A tryptophan on the face of a β-sheet marked this site on the small ribosomal subunit protein bS6 from Acidobacteriota. Around it lay hydrophobic and charged side chains, with an arginine-rich helix nearby. The starting binder was a 94-residue miniprotein. All structures and binding effects here were model predictions, and experiments might show otherwise.

Target: MRIYEELFIAKPDAPDEEVDQFVEQLRTQLTSAGATVDKVDKWGKRRLAYRVGKYREGAYVLLQFSAGPETVKELERRLRVSDLVIKFLTVRIDETMKRLEKRKKEREKRAARRGAAASAAGAPGIPGAPAAPQAEVPAMPGLPKES

Starting binder: MKESEAKEKVLRVLRRLNEGEYIEIVKVSIKMYRVFSKVVQKLYDINPDVGIDEDGELIIRFNPESFPKKVSEEEILKAIDDYEDLFEEVEENQ

Predicted starting complex, target first:
């Protein structure tokens, strides 16, 4: 089992409901094959760097999931034949995720030490104060390709 | 790409954009696109053009006509610093 990101571009004129239904079909395909879908992130419409056919815009969708290689192959086949999908890109992100989780834990430890230092300076308490680590942005892994 | 190299690349691209240069960046990682997107949104409140080419590689394009505002180097460095965590994500193990 490896961790992947799938970025795909949907036709800009497709209704949001059609895109949502397609995403649910992809989630079902992945989970039926024993995969786990960790995140679905819709970026919204963005201008394309290239025109693809007559399209100058596209709606970008990012999926993060854990799956075996055969499941990824079938996902890519589904995207390739779909009329909704203009383009797609698959990236494996296992090592990136390990580094991001390590750095997140280090930040949380540093924040806890600062909180403890403030308490040691005689400031009491946690009267419902925001002592929790700050809003977790799910780590977005990078592509290991470089121009 | 190392985190420091990613920061330098963003800085150089935005300096060139300030000079009115048309810029295309090929073979961009999803994470590198994300940091560009965040920094550029912070500075300009718009996104650069983005695409996936026929080889399945991400491409970013900056048309200077879409970015008429000039930003100071201090503002660029501040925006880069504000997104330190995202630049950490750009580092590749591959």
């Amino acid at each position: 089992m490896r961790i992947y990101e799938e970025l795909f571009i949907a036709k800009p004129d497709a209704p949001d409901e059609e895109v949502d239904q397609f995403v649910e079909q992809l989630r079902t395909q992945l989970t039926s094959a024993g995969a786990t879908v960790d995140k679905v992130d819709k970026w919204g419409k963005r201008r394309l760097a290239y025109r693809v056919g007559k399209y100058r815009e596209g709606a970008y969708v990012l999926l993060q999931f854990s799956a075996g290689p055969e499941t990824v192959k079938e996902l890519e086949r589904r995207l390739r034949v779909s009329d909704l999908v203009i383009k797609f890109l698959t990236v494996r992100i296992d090592e990136t995720m390990k580094r991001l989780e390590k750095r997140k834990k280090e930040r949380e430890k540093r924040a806890a030490r600062r909180g403890a230092a403030a308490s040691a300076a005689g400031a009491p308490g946690i009267p419902g104060a925001p002592a929790a680590p700050q809003a977790e942005v799910p780590a977005m892994p990078g592509l290991p390709k470089e121009s | 790409m190392k985190e420091s190299e990613a920061k330098e690349k963003v800085l150089r691209v935005l300096r060139r954009l300030n000079e009115g240069e048309y810029i295309e960046i090929v073979k961009v990682s999803i994470k590198m696109y994300r940091v560009f997107s965040k920094v550029v949104q912070k500075l300009y409140d718009i996104n650069p053009d983005v695409g996936i080419d026929e080889d399945g590689e991400l491409i970013i394009r900056f048309n200077p006509e879409s970015f008429p505002k000039k930003v100071s180097e201090e503002e660029i460095l501040k925006a880069i610093d504000d997104y330190e965590d995202l630049f950490e994500e750009v580092e590749e193990n591959q």

In the starting model, binder I30 and Y33 rested on that tryptophan, target W43. The binder's second strand paired with the target backbone through V50 and placed I52 against target I9, K87, F88 and L89. Each mutant carried swaps in the binder and was compared with the current lead, initially this design.

## Mutant 1: V26→K, V50→R

Through V26→K and V50→R the binder was modified, and its predicted affinity fell. No reliable docking emerged. Binder V26, in a loop, had made no lasting contact, whereas V50 had lain against target R46 and Y60. An arginine beside R46 may have been repelled, though neither swap was tested alone.

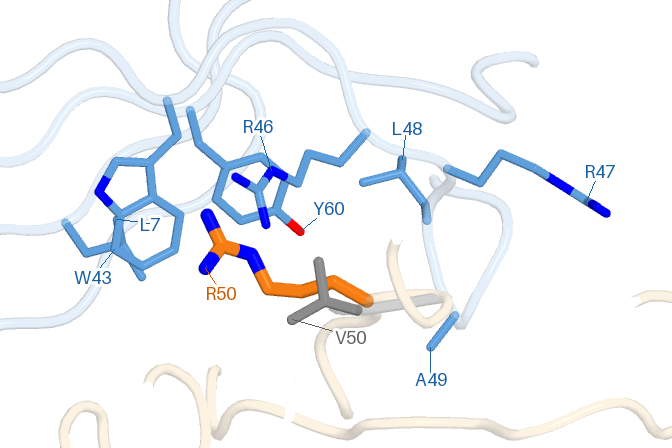
V50→R, overlaid on the earlier pose near target R46, R47 and Y60, with the old side chain gray, the new one orange and target residues blue. Dashes in these pictures mark polar contacts in a single prediction; only those that persist from model to model count as bonds in the text.

## Mutant 2: N93→D

N93→D rendered the binder less potent at binding the target in the prediction. The complex could no longer be placed with confidence. Binder N93, in the third helix, had held no stable contact, so the contacts did not explain the loss.

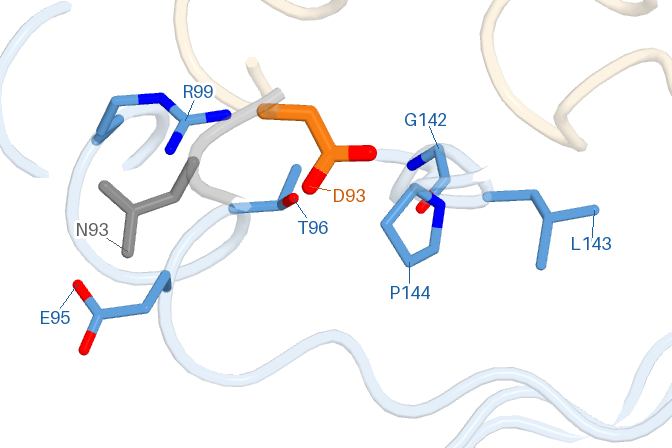
N93→D, overlaid on the earlier pose near target E95, T96 and R99.

## Mutant 3: K27→Q

K27→Q seemed to leave predicted affinity intact. The binder shifted, but neither side chain at this loop position engaged the target steadily, suggesting that the charge mattered little. The starting design remained the current lead.

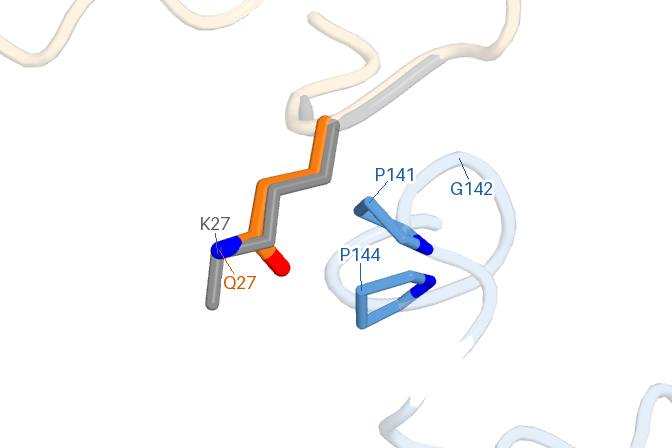
K27→Q near target P141, G142 and P144, with the old binder overlaid on the new pose.

## Mutant 4: D49→A, E92→A

With D49→A and E92→A, computed affinity rose sharply. Binder position 49, on the second strand, gave up a salt bridge to target R47 but still touched it. In the third helix, E92 had only grazed target R99; the alanine settled against R99 and L100, with a backbone-mediated hydrogen bond to R99.

The binder repositioned, its K31 pairing with target E5 and its N93 meeting target T96. Smaller side chains may have allowed a closer fit, though the credit could not be divided. This mutant became the current lead.

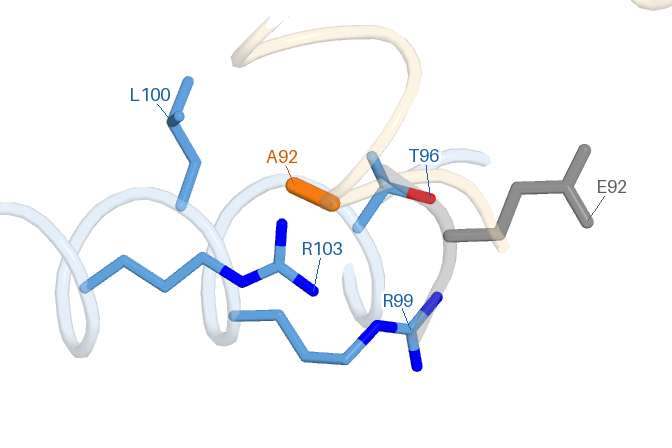
E92→A beside target T96, R99, L100 and R103, with the old binder overlaid on the new pose.

## Mutant 5: S37→D

S37→D made the binder more potent at binding the target in the model. In the binder's second helix, serine's hydrogen bond to target R46 became a salt bridge. A carboxylate complements arginine in both charge and hydrogen bonding, which probably explained the gain. The swap was carried forward.

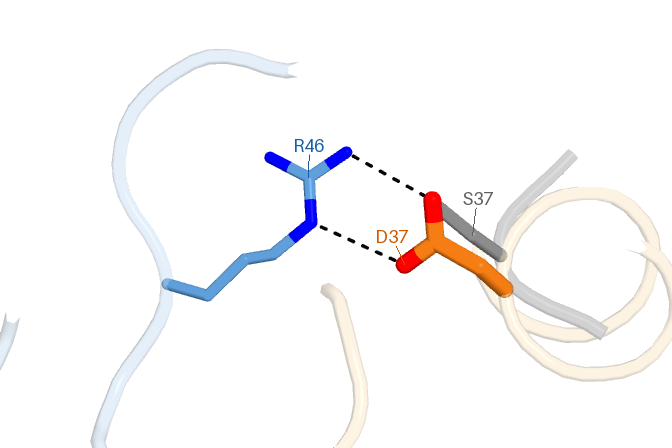
S37→D beside target R46.

## Mutant 6: N47→D, A92→W

N47→D with A92→W appeared to diminish predicted affinity. Binder loop residue 47 kept its contact with target R46 and added a salt bridge, but W92 lost alanine's hold on target R99 and L100. The third helix traded contacts with target T96 and L100 for new ones with R103 and R107. The bulky indole may have unseated it, outweighing any benefit from the aspartate.

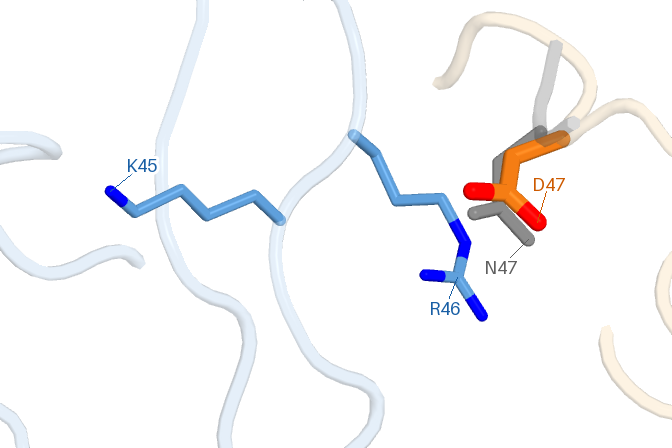
N47→D beside target K45 and R46.

## Mutant 7: K31→R, N47→P, D53→S, E57→N

Through K31→R, N47→P, D53→S and E57→N, modelled affinity rose. Binder R31, in the second helix, preserved lysine's salt bridge to target E5 and contact with T96, while P47 still leaned on target R46. Strand residue 53 let go of target Y50 and brushed K87; position 57 stayed out of steady contact.

Elsewhere, binder E24 gained a hydrogen bond to target Y50, and binder E54 a salt bridge to target K87. The benefit may therefore have been indirect, and no swap could be singled out. All four entered the current lead.

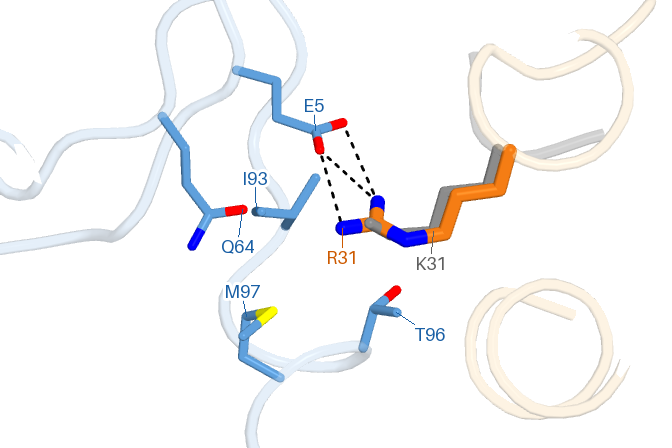
K31→R among target E5, Q64, I93 and T96.

## Mutant 8: R34→W, A49→Y, S53→Y, E54→Q

R34→W, A49→Y, S53→Y and E54→Q rendered the binder much less potent in the prediction. Binder W34, in the second helix, still touched target W43 but lacked arginine's salt bridge to D41. Binder Q54 likewise lost the bridge to target K87. The new Y49 hydrogen-bonded to target R47 and spread over L48 and A49, while Y53 only skimmed target Y50. The binder moved, and the added aromatic surface apparently failed to repay the lost charge pairs.

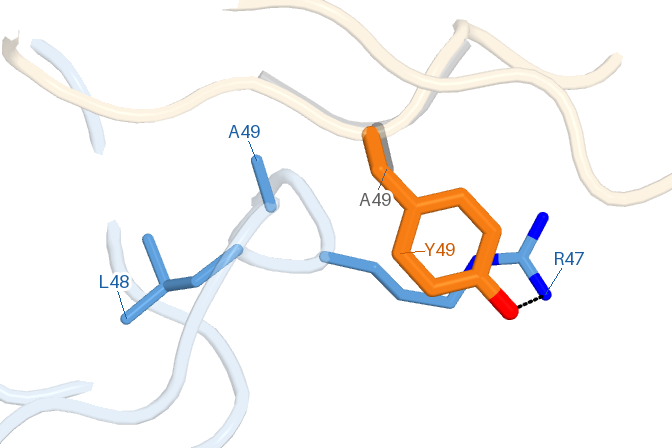
A49→Y beside target R47, L48 and A49.

## Mutant 9: R34→I, V50→T, E88→K, E91→L

R34→I, V50→T, E88→K and E91→L seemed to cut computed affinity severely. Binder I34 could not pair with target D41. Binder T50 kept the backbone bonds but no longer lay against target R46. In the third helix, K88 put positive charge beside target R107, and L91 exchanged a salt bridge to R103 for broader nonpolar contact. The pose shifted; broken charge pairing was a plausible, though unisolated, cause of the decline.

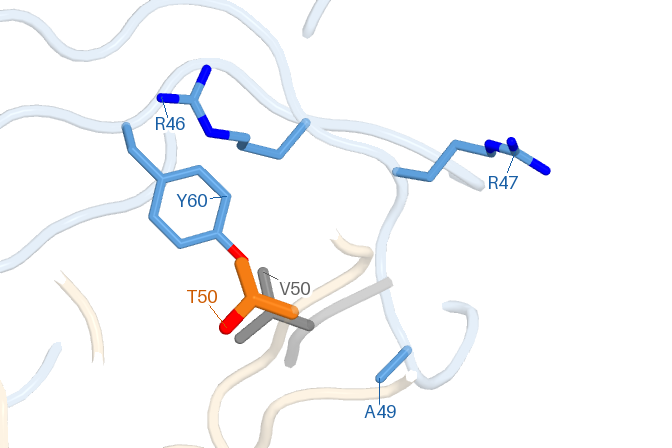
V50→T among target R46, R47, A49 and Y60.

## Mutant 10: Q41→K

With Q41→K, predicted affinity held steady. Binder Q41, in the second helix, had scarcely reached target R46. Lysine brought a like charge close to it without evident cost, perhaps because a flexible, peripheral side chain can turn toward water. The current lead was kept.

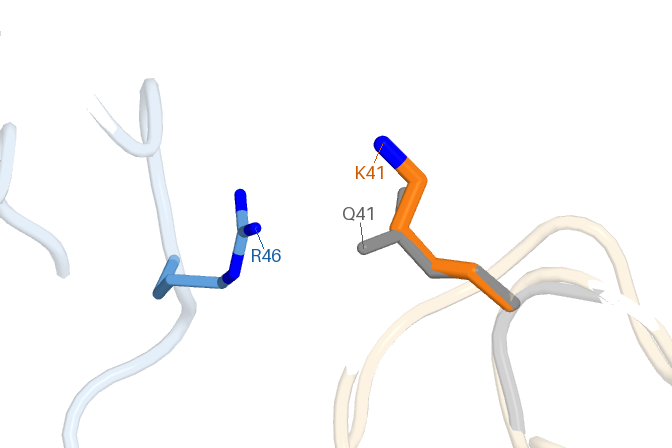
Q41→K near target R46.

## Mutant 11: I30→Y

I30→Y left the binder far less potent in the model. From the second helix, isoleucine had filled a hydrophobic patch formed by target L7, W43, L62 and L89. Tyrosine kept W43 and L62 and reached E5, but lost L7 and L89. Binder R34 also came away from target D41 and W43. The longer, polar-tipped ring probably fitted poorly and disturbed its neighbour.

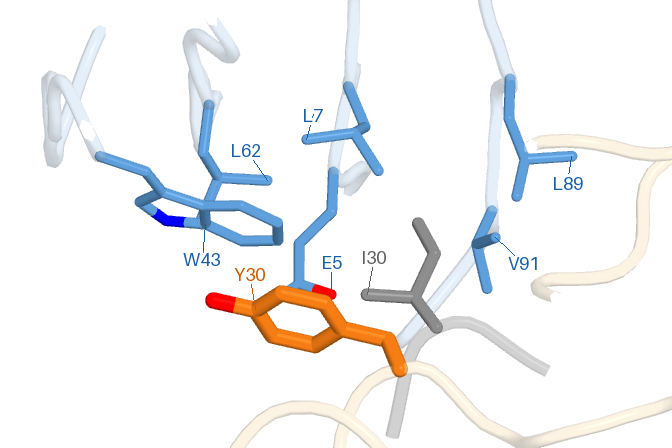
I30→Y among target E5, L7, W43, L62 and L89.

## Mutant 12: G56→V, E88→Q

G56→V with E88→Q seemed to lower modelled affinity. Binder V56, on the third strand, pressed against target L89, which glycine had hardly reached. Binder Q88 stayed against target R107 and formed a backbone-mediated bond to R103, but lost the salt bridge. The link from binder E54 to target K87 also vanished. Either the missing charge or crowding by valine could have been responsible.

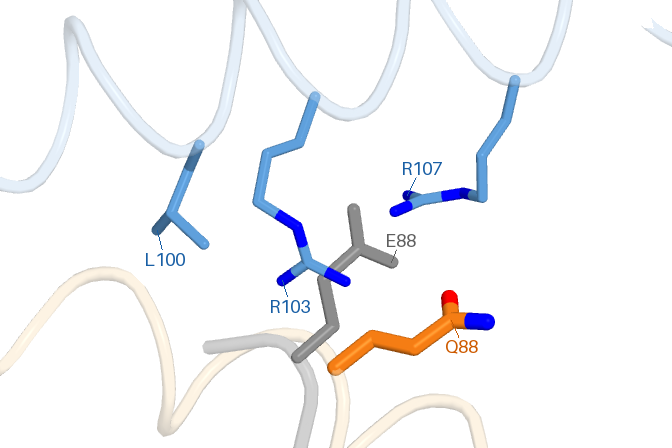
E88→Q near target L100, R103 and R107.

## Mutant 13: R34→K, G51→V, I52→R, L58→H

Through R34→K, G51→V, I52→R and L58→H, expected affinity fell steeply. No dependable complex was found. Binder R34 had paired with target D41, and G51 had sat lightly by target A49 and Y60. Binder I52 had lain against target I9, F88 and L89, and L58 against L7 and L89. Polar replacements on that greasy surface were likely culprits, although the effects could not be separated.

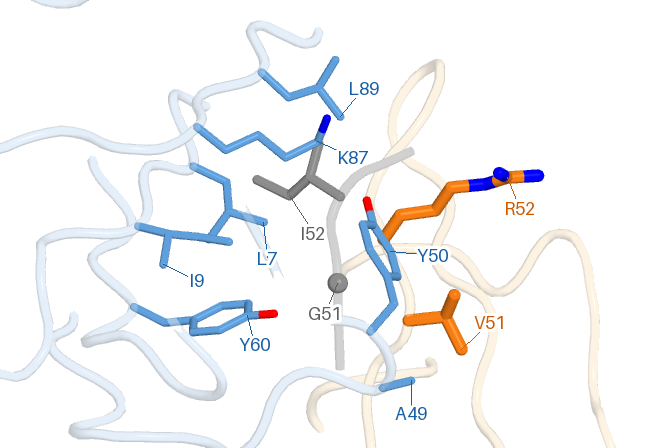
I52→R and G51→V near target I9, Y60, K87 and L89.

## Mutant 14: E24→S

E24→S rendered the binder neither more nor less potent in the prediction. This first-strand residue lost its hydrogen bond to target Y50, while binder I52 gained a backbone-mediated one to the same tyrosine. The original bond appeared dispensable or replaceable. The current lead retained E24.

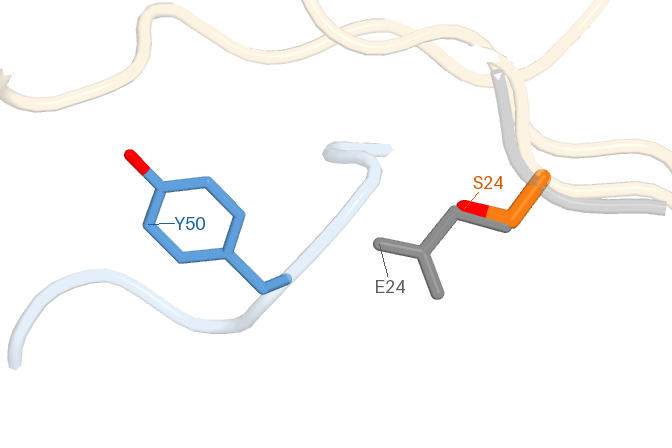
E24→S near target Y50.

## Mutant 15: R31→L, Y33→I, Q41→L, E91→T

R31→L, Y33→I, Q41→L and E91→T appeared to diminish predicted affinity greatly. Binder L31 lost the salt bridge to target E5, and T91 the one to target R103. Binder I33 stayed on target W43 but had no hydroxyl to offer R46, and L41 made no lasting contact. The binder shifted, with its I30 leaving target L7. Together, the swaps probably stripped too many polar partners from the target's charged residues.

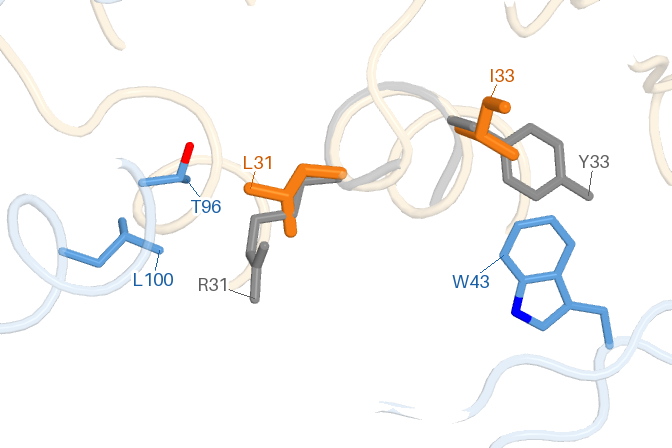
R31→L and Y33→I near target W43, T96 and L100, with the old binder overlaid on the new pose.

## Mutant 16: G51→Q, I52→R

With G51→Q and I52→R, computed affinity dropped heavily. Again the binder found no trustworthy placement. Arginine would have brought charge into isoleucine's hydrophobic seat, next to the positive target K87. However, both mutants carrying it also enlarged binder G51, so crowding near target A49 and Y60 remained an alternative explanation.

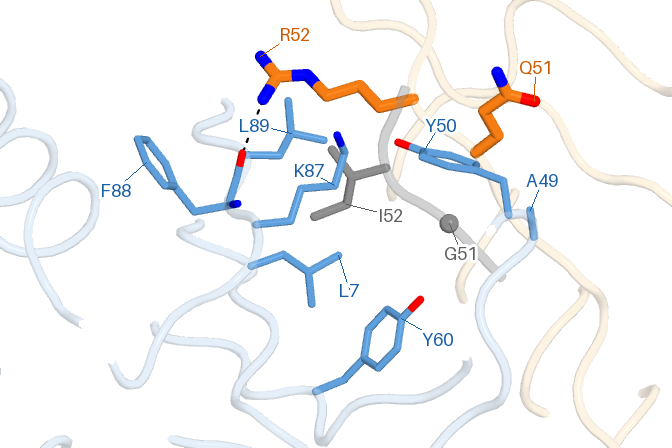
I52→R and G51→Q near target A49, Y60, K87 and L89.

## Mutant 17: I30→A, Y33→H

I30→A and Y33→H made the binder far less potent in the model. Its docking became too uncertain to read new contacts. Alanine would have underfilled the patch around target L7, W43 and L89, and histidine might not have reproduced tyrosine's reach to target R46. Both swaps shrank side chains that had covered W43.

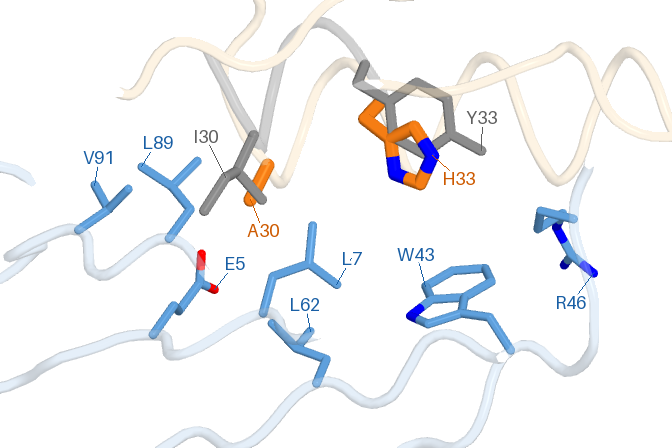
I30→A and Y33→H near target L7, W43, R46 and L89.

## Mutant 18: V50→K

V50→K seemed to reduce predicted affinity markedly. Lysine retained the backbone hydrogen bonds to target R47, A49 and Y60, and even reached W43. However, binder Y33 switched its hydrogen bond from target R46 to Y60, while binder L58 and I59 left target L7 and A49, respectively. A long, positive side chain beside R46 probably disrupted the surrounding fit, consistent with the earlier mutant containing V50→R.

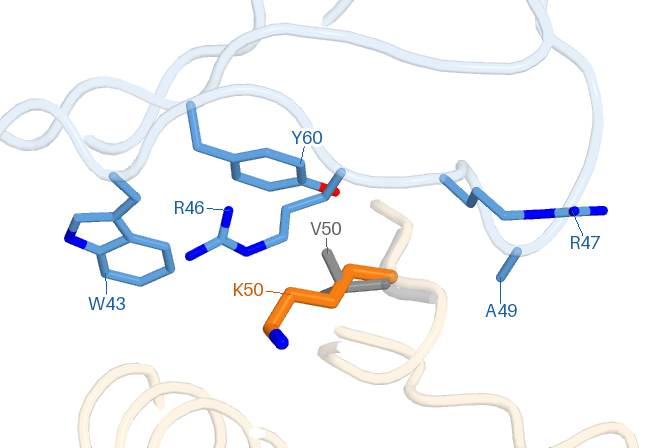
V50→K among target W43, R46, R47 and Y60.

## The resulting design

Mutant 7 was the best overall, combining K31→R, S37→D, N47→P, D49→A, D53→S, E57→N and E92→A. It was predicted to bind far better than the starting design, with a confidently modelled interface.

Final binder: MKESEAKEKVLRVLRRLNEGEYIEIVKVSIRMYRVFDKVVQKLYDIPPAVGISEDGNLIIRFNPESFPKKVSEEEILKAIDDYEDLFEEVEANQ

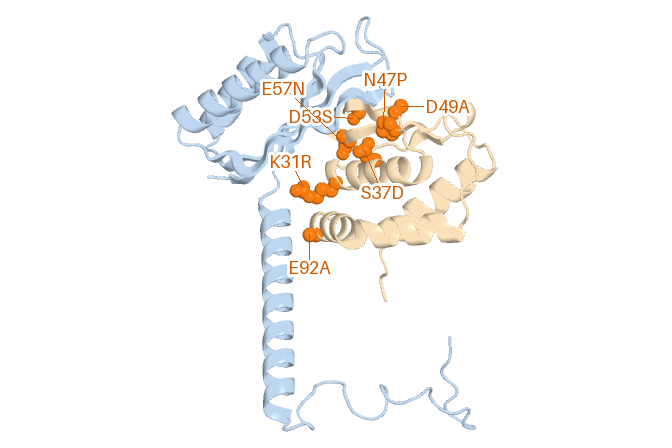
The final complex, with the target pale blue, the binder pale orange and side chains that differ from the start as orange spheres.

## What the predictions favored

The predictions favored compact hydrophobic side chains at the centre: binder I30 on target L7, W43, L62 and L89, and binder V50 against target R46 and Y60, its backbone paired with R47 and A49. Tyrosine at 30 and lysine at 50 each cost heavily on their own. Binder I52 and L58 covered the surface around target L89, and binder Y33 linked target W43 to R46, though these were only changed in combination.

Around that centre, the models preferred complementary charges. The clearest case was binder D37 facing target R46. Grouped swaps also supported keeping binder R31 with target E5, R34 with target D41, E54 with target K87, and E88 and E91 with target R107 and R103. Alanines at binder 49 and 92 were favored as a pair, while the single swaps at 24, 27 and 41 made little difference.

The changes to avoid, by these predictions, were positive charge at binder 50 or 52, aspartate at 93 in the starting context, and probably bulk at 51 or 92. Extra contacts, even a new salt bridge, did not raise predicted affinity when the surrounding fit was lost.